Engineer: The target is molybdopterin adenylyltransferase: MNVLRIGLVSVSDRASSGVYQDKGIPELESWLSSALTTPFEVETRLVPDEQPMIEQTLCELVDERGCHLVLTTGGTGPARRDVTPDATLAVADREMPGFGEQMRQISLRFVPTAILSRQVGVLRKQALIINLPGQPKSIKETLEGLKDADGKVIVAGIFASVPYCIQLLEGPYIETNVDVVAAFRPKNAVREIKD

The starting minibinder is: GFFDQFKDSSRDKQFMVIAFFAMRSIYKGDRELLDELLEFVKERVKGDDEKYEKIKKYLEEQYEKYKGEPYIEGAEKLQREIFKKIEEIFNE

Where does it sit?

Analyst: All structures and outcomes here are computed, with nothing measured. Binder helix 2 covers target Val47, Pro48 and Met53, with Lys13 and Lys28 reaching acidic residues on either side. Helix 1 lies by target Pro52 and Gln56, and helix 5 by Ser17, Gly18 and Leu46.

Engineer: If F2Y/R24T/F83Y were made, would binding suffer?

Analyst: Yes, it is predicted to. Binder Tyr2 hydrogen-bonds to target Gln56 but gives up the packing Phe2 has against Pro52. Thr24 only grazes Gln56, and Tyr83 keeps touching target Ser17. Binder Lys13 also loses its salt bridge to target Asp13. The starting design remains the incumbent.

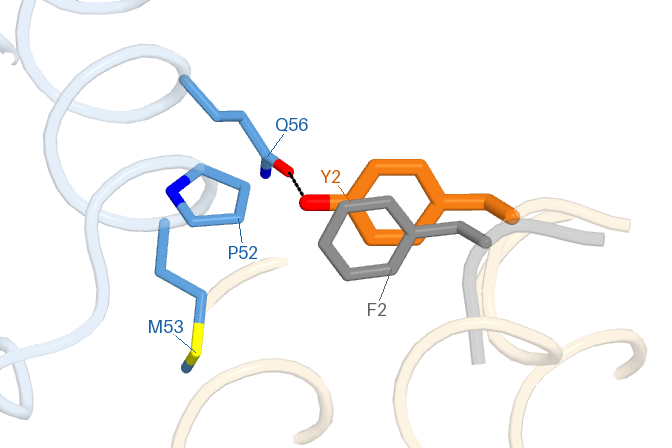
F2Y beside target Pro52, Met53 and Gln56, with the old side chain gray, the new one orange and target residues blue. Here and below, any dashes link polar atoms that lie close in one sampled model; the text goes by what most predictions agree on, which may be fewer bonds.

Engineer: Where does Q5Y/M16I/Y27H land relative to the incumbent?

Analyst: Far below, with no reliable binding mode predicted. Binder Gln5 is peripheral, but Met16 nestles among target Asp13, Ser16, Ser17 and Pro48, and Tyr27 hydrogen-bonds to target Arg45. Branched isoleucine may lack methionine's reach, though the blame cannot be separated.

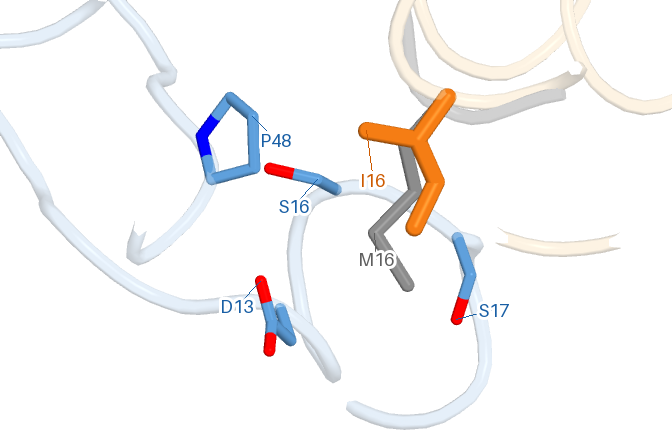
M16I with target Asp13, Ser16, Ser17 and Pro48.

Engineer: Is V17I/E76V/R80W tighter, looser or the same?

Analyst: Looser, by prediction. Binder Ile17 adds contact with target Pro48, while Val76 and Trp80 both lean on target Leu46. However, Glu76's hydrogen bond to target Thr44 goes, and binder Met16 leaves target Ser16 and Ser17. The added hydrophobic contact apparently does not compensate.

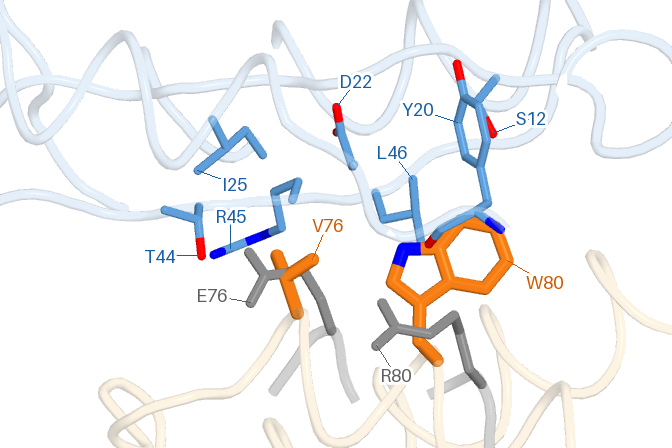
R80W/E76V near target Ile25, Thr44, Arg45 and Leu46.

Engineer: Would F2N/R24Q/Q79V hurt binding?

Analyst: Yes, badly: the model cannot place the binder with confidence. Binder Arg24 makes little contact to lose, but Asn2 removes a ring from target Pro52 and Gln56. Valine's side chain also cannot replace Gln79's hydrogen bond to the target Leu46 backbone. Either loss could matter.

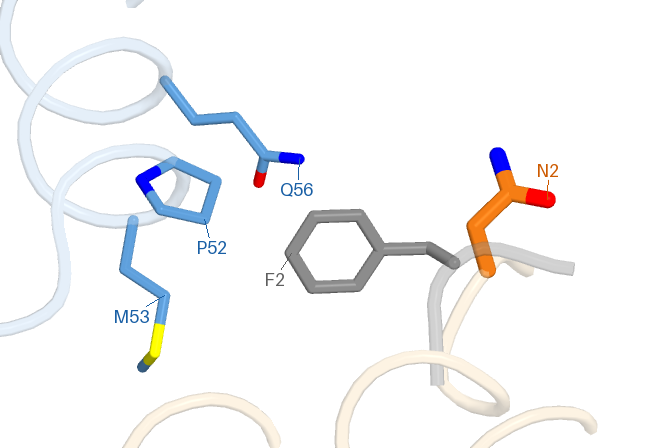
F2N laid onto the incumbent's pose, by target Pro52, Met53 and Gln56.

Engineer: Where does Q5F/R80Q/F83L fall?

Analyst: Below the incumbent in predicted binding. Binder Gln80 gains hydrogen bonds to the backbone of target Ala15 and Tyr20, Leu83 still meets target Ser17, and Phe5 only brushes target Pro52. The bridge from binder Lys13 to target Asp13 disappears, which may offset the gains.

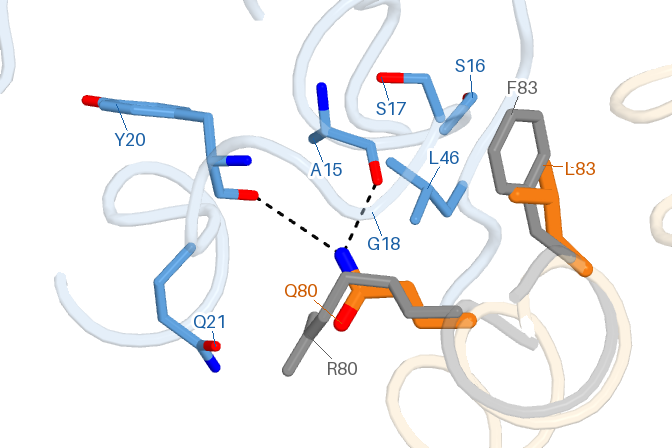
R80Q/F83L around target Ala15, Ser17, Gly18 and Tyr20.

Engineer: What is the verdict on R24A/K28A/K84V?

Analyst: Expected to be much looser, with no dependable complex. Binder Lys84 has no lasting target contact, but the alanines remove Lys28's salt bridge to target Glu64 and Arg24's charge near target Glu60. That acidic edge probably needs a positive partner.

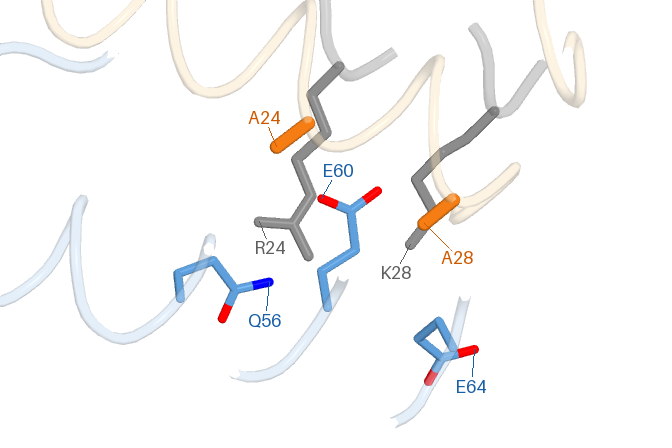
R24A/K28A facing target Gln56, Glu60 and Glu64.

Engineer: Would binding suffer with V17I/Y27R/P70A?

Analyst: No, it is predicted to improve greatly. Binder Ile17 rests on target Met53 as valine does, and Ala70 stays marginal. Arg27 lies against target Arg45, losing tyrosine's hydrogen bond and bringing like charges together. Arginines can stack, but these contacts do not really explain the gain. This becomes the incumbent, in which binder Arg24 bridges to target Glu60.

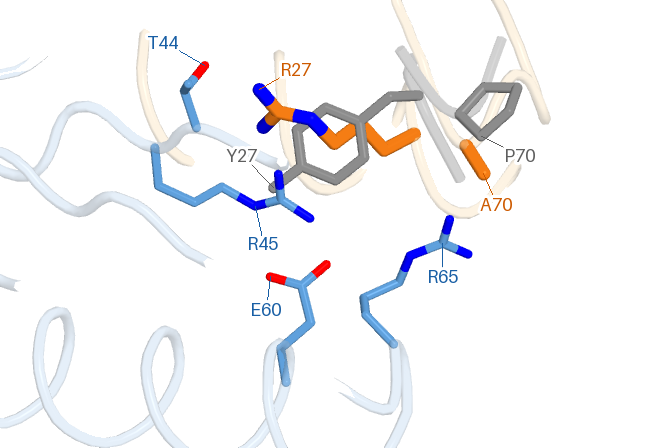
Y27R/P70A near target Thr44, Arg45, Glu60 and Arg65.

Engineer: Where does Q79V/R80Q/F83Q stand against that?

Analyst: Far below, as no convincing arrangement is predicted. The binder gives up Gln79's bond to the target Leu46 backbone, Arg80's contact with target Gly18 and the Phe83 ring against target Ser17. Both designs containing Q79V fare this way, which suggests the bond matters, although neither isolates it.

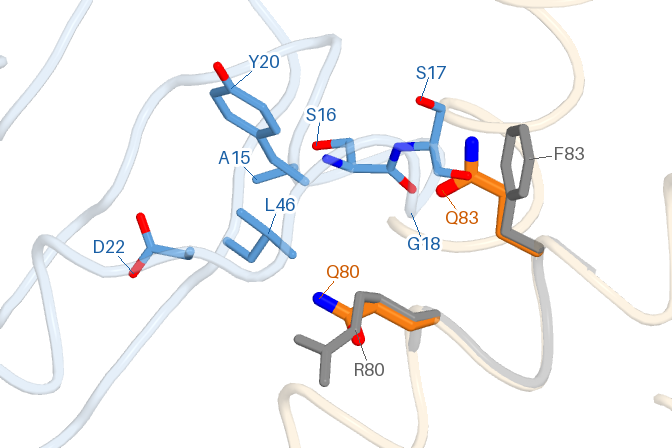
R80Q/F83Q overlaid on the incumbent's pose, near target Ser17, Gly18 and Leu46.

Engineer: Tighter, looser or unchanged for F6Y/R27Y/K28R?

Analyst: Much looser in the prediction. Binder Tyr6 keeps target Met53 but loses Glu50 and Pro52. Arg28 preserves the bridge to target Glu64, and Tyr27 still lies against target Arg45. Binder Phe2 leaves target Gln56, and Lys13 parts from target Asp13. Reverting position 27 may contribute, as may the loosened helix 1.

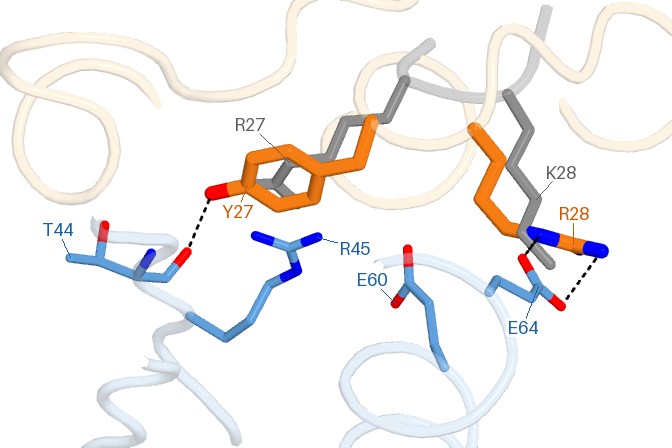
R27Y/K28R beside target Thr44, Arg45, Glu60 and Glu64.

Engineer: If K13R/M16F/R27Y were made, would binding weaken?

Analyst: Yes, sharply, and the predicted placement becomes uncertain. Binder Lys13 bridges target Asp13 and Glu50, and arginine keeps that charge but changes its geometry. Phe16 puts a rigid ring where flexible methionine fits by target Pro48. Tyr27 again replaces the arginine at target Arg45, so several causes are possible.

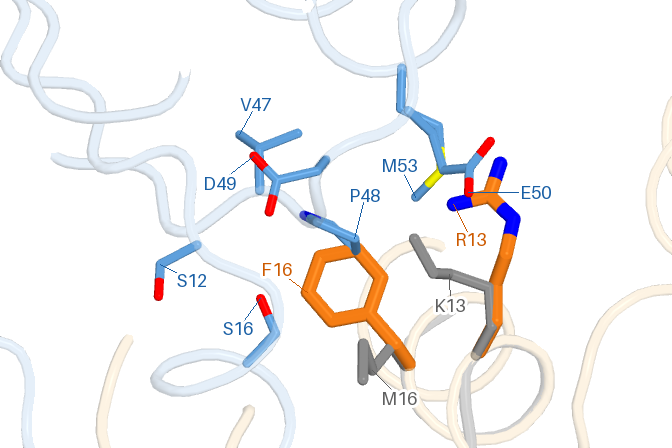
K13R/M16F laid onto the incumbent's pose, by target Ser16, Pro48 and Glu50.

Engineer: Where does F20K/R24H/E76R land?

Analyst: Far below, without a trustworthy modelled complex. Binder Phe20 covers target Val47, Pro48 and Met53, a greasy patch where lysine's charge would probably be costly to bury. The design also replaces Arg24, which pairs with target Glu60, and Glu76, which touches target Leu46.

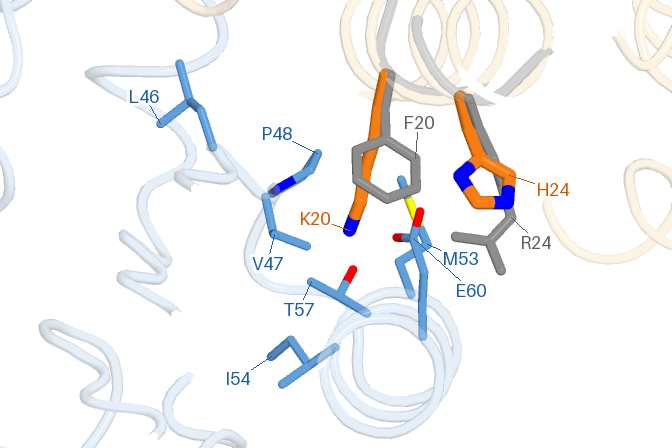
F20K/R24H overlaid on the incumbent's pose, near target Val47, Pro48, Met53 and Glu60.

Engineer: Your verdict on F21L/R24K/R80K?

Analyst: Predicted to be looser, conservative as the mutations look. Binder Leu21 still touches target Met53, but Lys24 trades the Glu60 salt bridge for a hydrogen bond to target Gln56. Lys80 moves from target Gly18 to Leu46, and binder Phe2 loses target Gln56. Keeping a charge need not keep its partner.

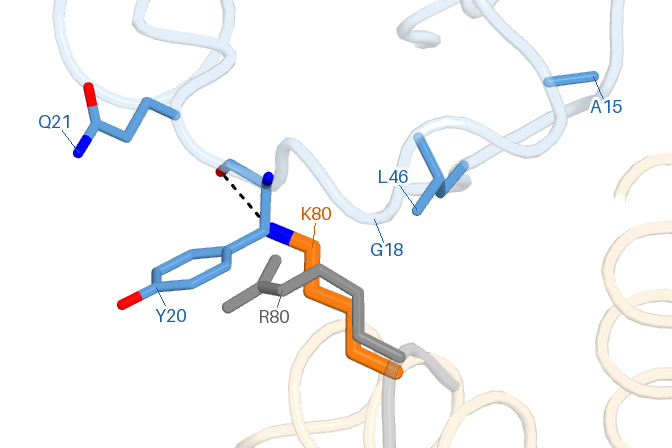
R80K among target Ala15, Gly18, Tyr20, Gln21 and Leu46.

Engineer: Would M16Y/R27E/F83L cost binding?

Analyst: Yes, heavily: the prediction finds no credible docking. Binder Glu27 could in principle attract target Arg45, but Tyr16 may crowd methionine's niche by target Ser16 and Pro48, and Leu83 removes a ring from target Ser17. Every Met16 replacement so far loses the pose, always alongside a change at binder position 27.

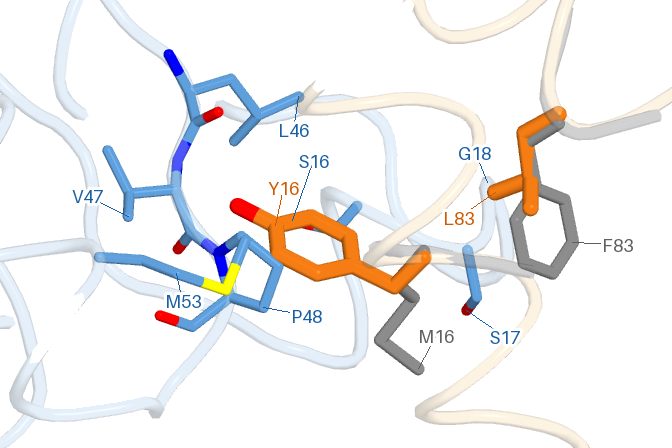
M16Y/F83L laid onto the incumbent's pose, by target Ser16, Ser17 and Pro48.

Engineer: How does F2Y/F21Y/E76M compare with the incumbent?

Analyst: It falls far below, its modelled position unresolved. Binder Phe21 lies against target Met53, where an added hydroxyl might lack a partner. The design also alters Phe2 at target Gln56 and Glu76 at target Leu46, so that explanation is tentative.

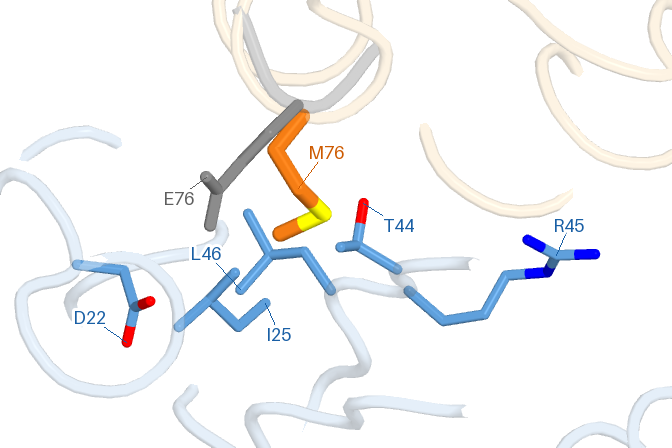
E76M overlaid on the incumbent's pose, near target Ile25, Thr44 and Leu46.

Engineer: Is S9K/R80Q/F83Y tighter, looser or level?

Analyst: Tighter, the prediction says. Where binder Ser9 has no steady partner, Lys9 forms a salt bridge with target Glu50. Gln80 hydrogen-bonds to target Gln21 and the backbone of Ala15 and Tyr20, while Tyr83 stays against target Ser17. Binder Arg27 gains a bond to the target Thr44 backbone. R80Q and F83Y each appear in losing designs too, so credit belongs to the combination, now the incumbent.

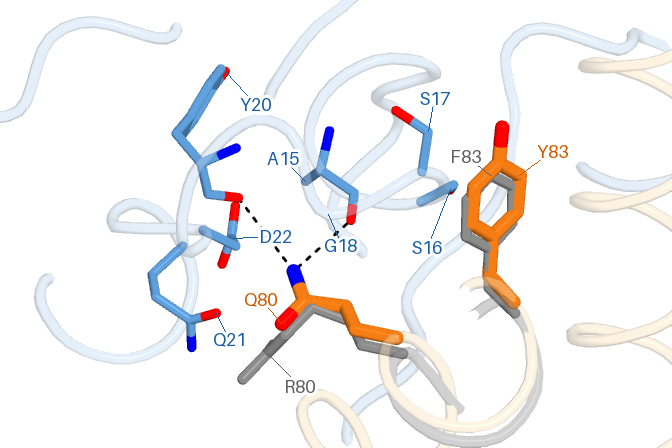
R80Q/F83Y around target Ala15, Ser17, Gly18, Tyr20 and Gln21.

Engineer: Would binding suffer under R24T/E69M/Y71N?

Analyst: No, it is predicted to hold about steady. Binder Thr24 gives up the bridge to target Glu60, Met69 makes no lasting contact, and Asn71 merely skims target Val42. Binder Phe2 loses target Gln56, and Arg27 loses its bond to target Thr44. Those contacts seem dispensable in this background. The incumbent stays.

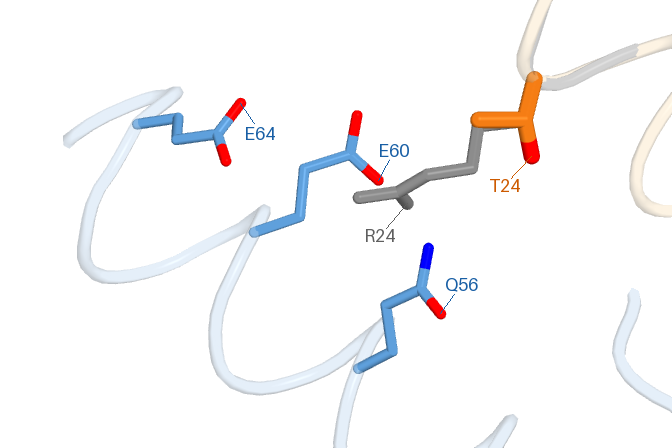
R24T opposite target Gln56, Glu60 and Glu64.

Engineer: Which design is best overall?

Analyst: The one carrying S9K/V17I/Y27R/P70A/R80Q/F83Y, predicted to bind far better than the start, with a confidently modelled interface: GFFDQFKDKSRDKQFMIIAFFAMRSIRKGDRELLDELLEFVKERVKGDDEKYEKIKKYLEEQYEKYKGEAYIEGAEKLQQEIYKKIEEIFNE

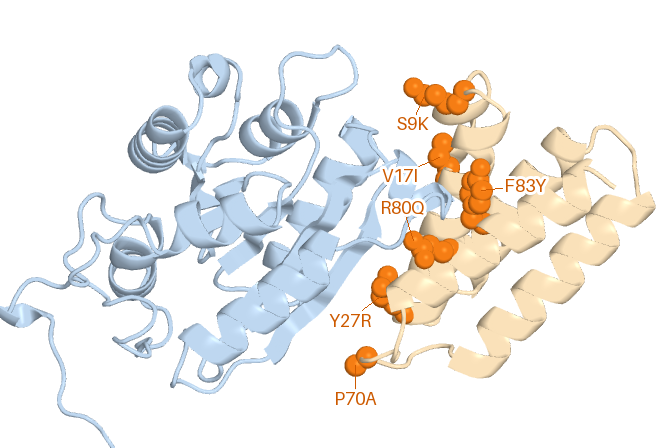
The final complex, with the target pale blue, the binder pale orange and side chains that differ from the start as orange spheres.

Engineer: What does this target want from a binder?

Analyst: The predictions favor a hydrophobic center, with binder Phe6, Ile17, Phe20 and Phe21 around target Met53, and flexible Met16 between target Ser17 and Pro48. They favor positive charges around it: binder Lys9 and Lys13 at target Glu50, Lys13 also at Asp13, and Lys28 at Glu64. Binder Arg27 accompanies the largest gain despite neighboring target Arg45, whereas Arg24 appears replaceable in the final design.

On helix 5, they favor Gln79 and Gln80, whose amides bond to the target backbone, Glu76 by target Thr44, and an aromatic ring at position 83 against target Ser17.

They disfavor branched or aromatic replacements for binder Met16, charge at position 20, hydroxyls on the phenylalanines at 2, 6 and 21, valine at 79, and stripping both positive charges from 24 and 28. Since mutations always arrive together, each preference is an inference.